# A helical minibinder against a tail fiber assembly protein

Let's begin with a glutamine, a polar side chain set among valines and leucines on a helical face of our target, a tail fiber assembly protein.

Here is the target: MSSYALIKDKKVINTIVWAGPKDSPMDFGDGITYAEIPDDTGTNPSIGWGYEDSKFIEPPMTEEEIDDLKSQNISNNLSIKSSLIAEATQDVVPWQTKLLLGRKLTAAETEKLNEILDYIDALNIINANTDKSILWPVKP

And here is our 76-residue starting binder: DDAAEEFEKLQERYARFVESIKENGGKIDEKTISTMQDINEAFAELIKKVKDPELKLAVAEAAFDFFLFLFAILNQ

Structure prediction before any mutation:
Amino acid sequence: MSSYALIKDKKVINTIVWAGPKDSPMDFGDGITYAEIPDDTGTNPSIGWGYEDSKFIEPPMTEEEIDDLKSQNISNNLSIKSSLIAEATQDVVPWQTKLLLGRKLTAAETEKLNEILDYIDALNIINANTDKSILWPVKP
Amino acid sequence: DDAAEEFEKLQERYARFVESIKENGGKIDEKTISTMQDINEAFAELIKKVKDPELKLAVAEAAFDFFLFLFAILNQ
């Protein structure tokens, strides 16, 4: 018993479990052919797939699948921006405390603070509410 | 919902802190610094809790706005 696709007009119209043409000959009707679905492939051909030149052809994404990917991309962009701003803000809070207490930062600390502030400014102008890939600024 | 309510309460706490500094003529004392640290910690903890990406971004942006407000006090 193996899985077979029933094919009409280069499309998979059904899948069946069948002993095969040699052991259980069958006539599936006008214009209907069959193809064995291999057990060991990384694909799982099903109803709606194409079949041409002895190969199964995966259908294009549905509208729902495309919308789900767009939503995932937007969510990922928003999450990345949020994490980058939060991490950078927390990095500079201790130095803010030193300045508010009237202490001085070293020259190296002052340079780093300015680099982090410039980085956050660059993050803030990026609109993360997009499904497009974003080239994020590199954290200093 | 719970995170959104916490954010609203934190925004109110931020607003009251800003008003207290204005009423005190912009002076910074030990109590002011302690309150600032508490608010910064509350923002950091809330960001970790939030799962909604849009709310998480809003909390992160508000935390940075709070940081900038403190810088503005120093430049007056």
């Amino acid at each position: 018993m193996s899985s077979y696709a029933l094919i009409k007009d280069k499309k998979v119209i059904n899948t069946i479990v069948w002993a095969g043409p040699k052991d259980s000959p069958m006539d599936f009707g006008d214009g209907i052919t069959y193809a064995e679905i291999p057990d060991d492939t990384g694909t799982n051909p099903s109803i709606g797939w194409g079949y041409e030149d002895s190969k199964f052809i995966e259908p294009p994404m549905t509208e729902e699948e495309i919308d789900d990917l767009k939503s995932q991309n937007i969510s990922n962009n928003l999450s990345i921006k949020s994490s980058l701003i939060a991490e950078a803000t927390q990095d500079v809070v201790p130095w803010q405390t030193k300045l508010l207490l009237g202490r001085k930062l070293t020259a190296a600390e002052t340079e780093k603070l300015n680099e982090i502030l410039d980085y956050i400014d660059a993050l803030n102008i990026i609109n993360a509410n997009t499904d497009k890939s974003i080239l994020w600024p590199v954290k200093p | 919902d719970d995170a959104a309510e916490e954010f609203e309460k934190l925004q109110e706490r931020y607003a009251r802190f800003v008003e207290s500094i204005k009423e005190n003529g912009g002076k910074i004392d030990e109590k002011t610094i302690s309150t600032m640290q508490d608010i910064n910690e509350a923002f950091a903890e809330l960001i970790k809790k939030v799962k909604d990406p849009e709310l998480k971004l809003a909390v992160a942006e508000a935390a940075f706005d709070f940081f900038l407000f403190l810088f503005a006090i120093l430049n007056q």

All the structures and outcomes I describe are computed, and none is measured at the bench.

The binder's helix 3 runs along the site, from target Ser75 to Leu100, meeting that glutamine, Gln96, on the way. Helix 2 lies alongside. Every mutation is in the binder, and each mutant is built on and compared with the best design so far, which I call the template.

## 1. p.Asn40Phe

We start in helix 2 with p.Asn40Phe, and predicted binding is reduced. Asn40 rests against target Val93, whereas the mutant cannot be placed reliably. A large, wholly nonpolar ring may be a poor match so near target Gln96. We keep the template.

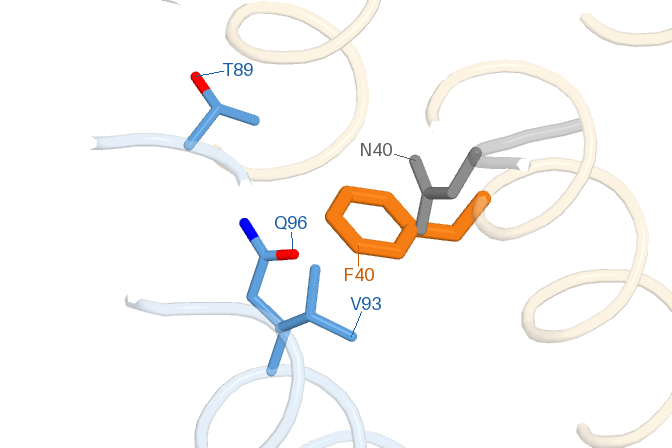
Here is p.Asn40Phe, old side chain gray and new orange, with target Thr89, Val93 and Gln96 in blue. Each close-up shows one of several predicted models, with close polar atoms joined by dashes; some don't hold up in repeat predictions, and the text doesn't count them.

## 2. p.Ala60His

In helix 3, p.Ala60His is computed to be unfavorable. The alanine's methyl group fits against target Ser82 and Ile85, and with histidine the binder's position becomes uncertain. I infer that there is too little room for a ring. Ala60 stays.

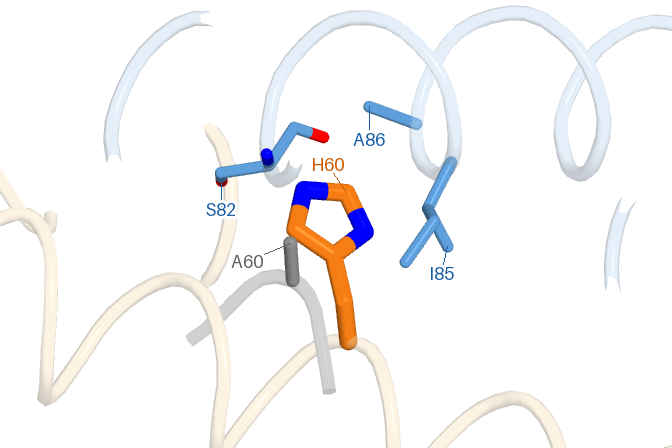
This is p.Ala60His beside target Ser82, Ile85 and Ala86.

## 3. p.Leu57Phe and p.Leu70Phe

Combining p.Leu57Phe and p.Leu70Phe in helix 3 is expected to give a weaker binder. Leu57 lies against target Lys81 and Ser82, with a backbone hydrogen bond to the serine, while Leu70 meets target Gln96. The mutant has no dependable placement. Either ring could be too bulky, but we cannot separate their effects, and neither is kept.

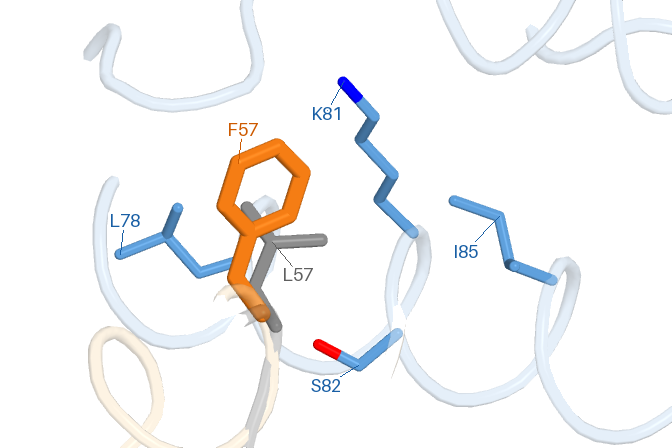
We see p.Leu57Phe overlaid on the template's pose, near target Leu78, Lys81, Ser82 and Ile85.

## 4. p.Leu57Glu

With p.Leu57Glu, predicted binding is reduced. You might imagine glutamate pairing with target Lys81, but no trustworthy arrangement emerges. Leucine probably suits the hydrocarbon stretch of that lysine better than a charged group does, and it remains in the template.

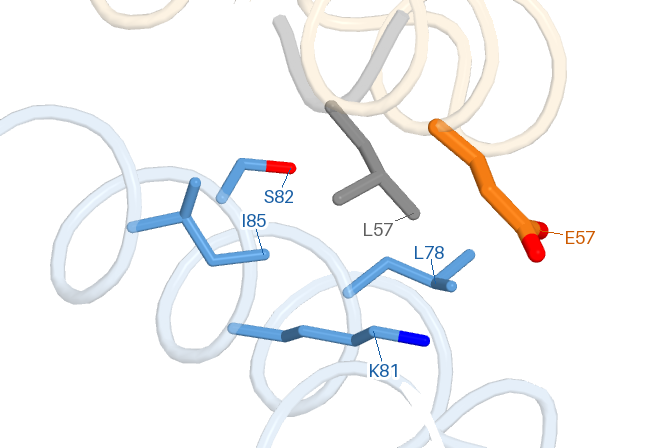
Target Leu78, Lys81, Ser82 and Ile85 appear with p.Leu57Glu.

## 5. p.Asn40His and p.Ala63Ser

Now take p.Asn40His in helix 2 with p.Ala63Ser in helix 3: predicted binding is greatly improved. His40 keeps the contact with target Val93 and adds a hydrogen bond to target Gln96, something phenylalanine's side chain cannot offer. Ser63 grazes target Thr89, as alanine does, and also Gln90. The hydrogen bond is a plausible explanation, although the gain belongs to the pair. Both mutations enter the template.

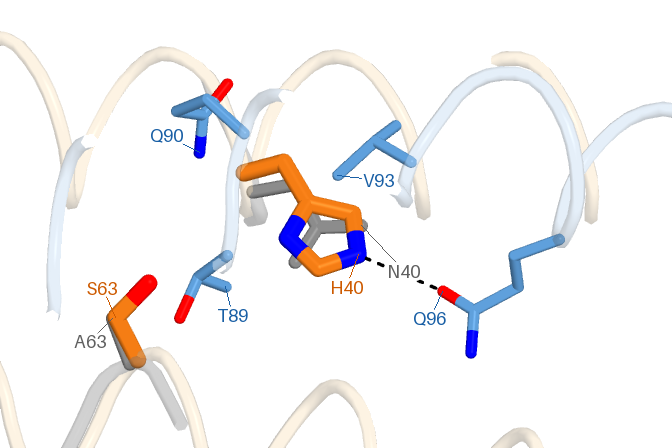
Here are p.Asn40His and p.Ala63Ser with target Thr89, Gln90, Val93 and Gln96.

## 6. p.Leu70His

The p.Leu70His mutant is expected to be a much weaker binder. Leucine leans on target Gln96, while histidine leaves the complex poorly defined. A rigid ring may fit this spot badly. We stay with Leu70.

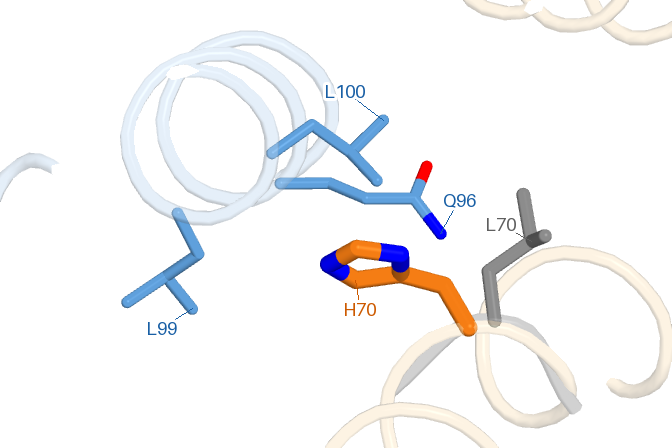
This view shows p.Leu70His near target Gln96, Leu99 and Leu100.

## 7. p.Met36Ser

Back in helix 2, p.Met36Ser is computed to be favorable. Methionine presses against target Thr97 and Leu100, whereas the short serine only brushes Leu100. Lost contact does not explain a gain, though removing a long, flexible side chain might let its neighbors settle. Ser36 is carried forward.

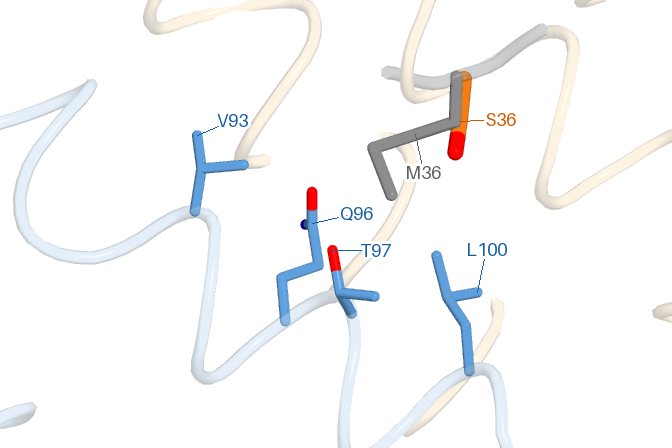
We see p.Met36Ser with target Val93, Gln96, Thr97 and Leu100.

## 8. p.Lys56Thr and p.Phe64Leu

When helix 3 takes p.Lys56Thr and p.Phe64Leu together, predicted binding is sharply reduced. Thr56 preserves lysine's contact with target Ser82. Phe64 reaches target Leu117 and Ile120, and the smaller leucine keeps Ile120 but trades Leu117 for Ile85. The cost could come from losing aromatic surface, or from threonine's poor fit to helices. The template stands.

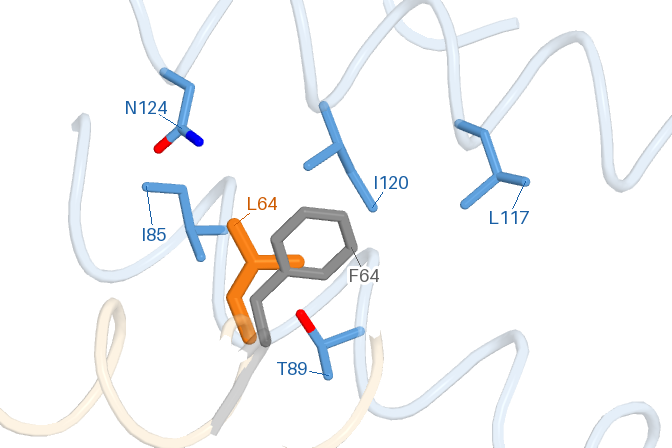
Here is p.Phe64Leu among target Ile85, Thr89, Leu117 and Ile120.

## 9. p.Pro53Ile

At the start of helix 3, p.Pro53Ile is computed to be strongly unfavorable. The compact proline nestles against target Ser75 and Leu78, and the mutant finds no convincing position. Isoleucine branches right beside the backbone, which may crowd this end of the helix. We retain proline.

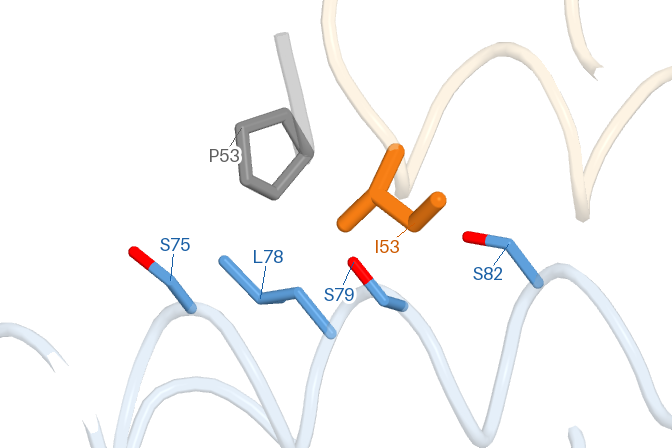
Superimposed on the template's pose, p.Pro53Ile appears with target Ser75, Leu78, Ser79 and Ser82.

## 10. p.Ile47Ser

Making p.Ile47Ser in helix 2 is expected to yield a stronger binder. Isoleucine sits against target Ala86, which serine hardly reaches. Perhaps a small polar group is more comfortable here, but the contacts alone do not account for the result. Ser47 joins the template.

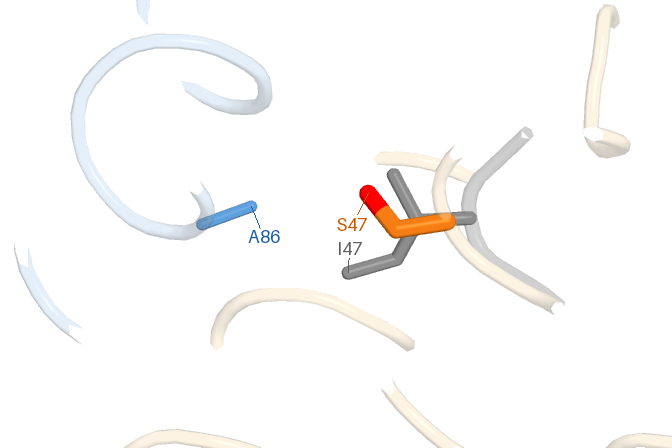
This is p.Ile47Ser opposite target Ala86.

## 11. p.Pro53Val

With p.Pro53Val, predicted binding is greatly reduced. Proline's fit against target Ser75 and Leu78 gives way to an uncertain complex. Valine is smaller than isoleucine but shares its beta branching, so shape may be the common problem. The mutation is dropped.

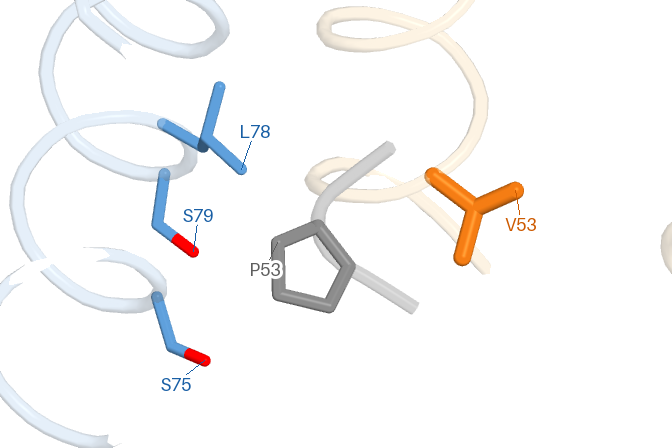
We see p.Pro53Val laid over the template's pose, beside target Ser75, Leu78 and Ser79.

## 12. p.Ser63Arg

Midway along helix 3, p.Ser63Arg is computed to be highly unfavorable. Where serine skims the target, arginine lies against its Thr89 and hydrogen bonds to its Gln90. However, binder Ala44 loses its own contact with Gln90. I suspect the long side chain makes its contacts at the expense of helix 2, so always look beyond the mutated residue. Ser63 stays.

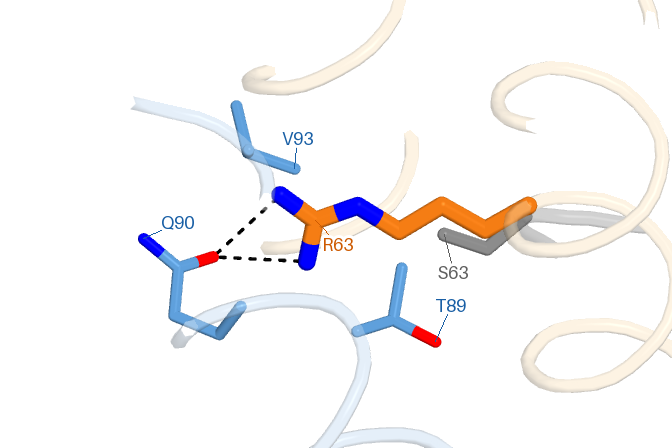
Target Thr89, Gln90 and Val93 are drawn around p.Ser63Arg.

## 13. p.Leu70Asn

For p.Leu70Asn, predicted binding is essentially unchanged. Asparagine meets target Gln96 as leucine does, and binder Phe67 picks up target Val93. Asparagine is polar yet roughly leucine-shaped, which suggests that histidine's difficulty here is its ring more than its polarity. The template keeps leucine.

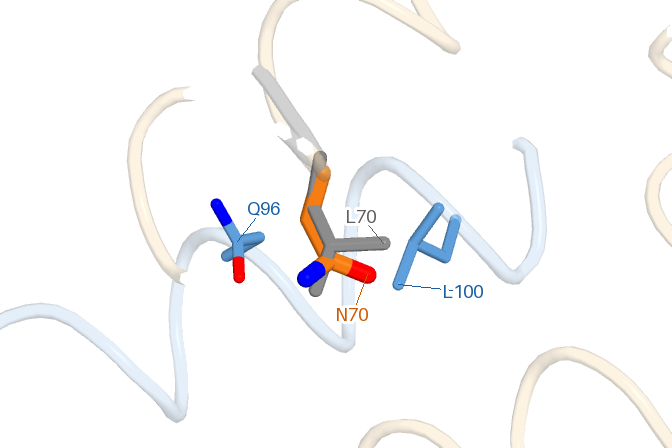
Here is p.Leu70Asn next to target Gln96 and Leu100.

## 14. p.Phe67Leu

The helix 3 mutant p.Phe67Leu is expected to be a stronger binder. Leucine holds on to target Val92 and Gln96, including the backbone hydrogen bond to the glutamine, and exchanges target Leu117 for Thr89. Nearby, binder Phe71 gains target Val92 and Gln96, while binder Phe64 loses target Leu117. A smaller hydrophobic group may let the helix settle closer around Gln96. This mutant becomes the template.

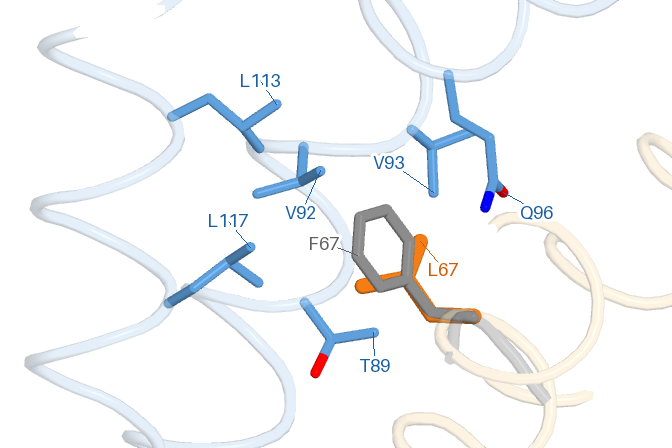
This view shows p.Phe67Leu with target Thr89, Val92, Gln96 and Leu117.

## 15. p.Gln37Lys and p.Pro53Ser

Pairing p.Gln37Lys in helix 2 with p.Pro53Ser in helix 3 leaves predicted binding about the same. Lys37, like glutamine, makes only glancing contact with target Thr97, and Ser53 maintains proline's contacts with target Ser75 and Leu78. A small, unbranched residue thus seems acceptable at 53, although the mutations could be offsetting each other. Neither is adopted.

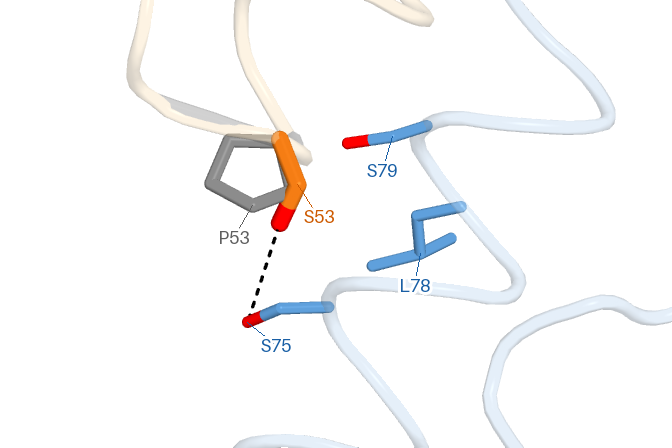
We see p.Pro53Ser alongside target Ser75, Leu78 and Ser79.

## 16. p.Leu57Gln

With p.Leu57Gln, we get what is expected to be a far weaker binder. Leucine lies on target Lys81 and Ser82, whereas the mutant cannot be positioned with any certainty. Glutamine is neutral, so charge alone is unlikely to explain the glutamate result, and losing leucine's nonpolar tip fits both. Leu57 remains.

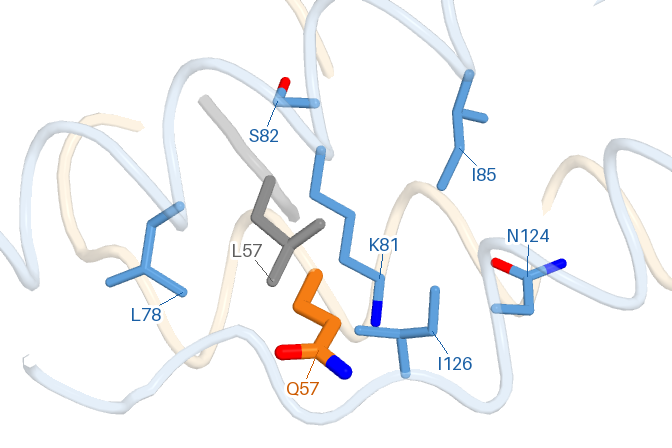
Here is p.Leu57Gln with target Leu78, Lys81, Ser82 and Ile85.

## What this target wants

The best design is mutant 14, which carries p.Met36Ser, p.Asn40His, p.Ile47Ser, p.Ala63Ser and p.Phe67Leu. Its predicted binding is greatly improved over the start, and its interface is modelled with confidence.

Here is its sequence: DDAAEEFEKLQERYARFVESIKENGGKIDEKTISTSQDIHEAFAELSKKVKDPELKLAVAEASFDFLLFLFAILNQ

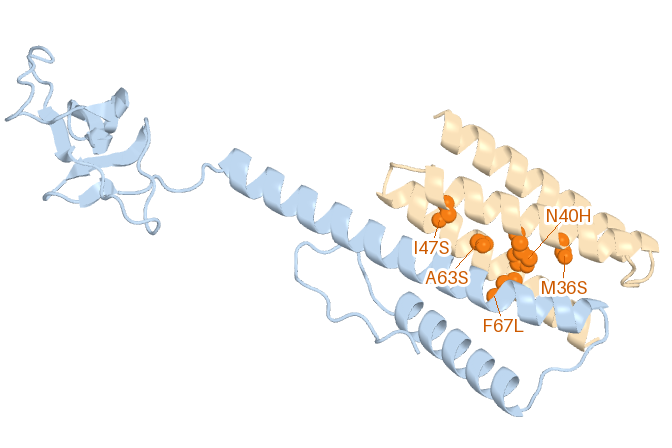
The whole final complex has the target in pale blue, the binder in pale orange and the side chains changed from the start as orange spheres.

The predictions favor a largely nonpolar stripe along binder helix 3. It begins with compact Pro53 against target Ser75 and Leu78, then Lys56, aliphatic Leu57 and small Ala60 around target Ser82. Binder Phe64 covers target Ile120. Binder Leu67, preferred to phenylalanine, joins Leu70 and Phe71 around target Gln96, and asparagine is tolerated at 70. Binder Ile28, Ile33 and Leu74 gather at target Leu100, though no mutant tests them.

On helix 2, the predictions favor small serines at 36 and 47. They also favor His40, hydrogen bonded to target Gln96, at least in company with Ser63 on helix 3.

As for what to avoid in the binder, the predictions argue against beta branching at 53, polar replacements at 57, phenylalanine at 40, histidine at 60 or 70, and arginine at 63. They also disfavor Thr56 combined with Leu64, and phenylalanines at both 57 and 70. On this surface, they tend to reward a modest side chain that fits over a larger one that simply touches more.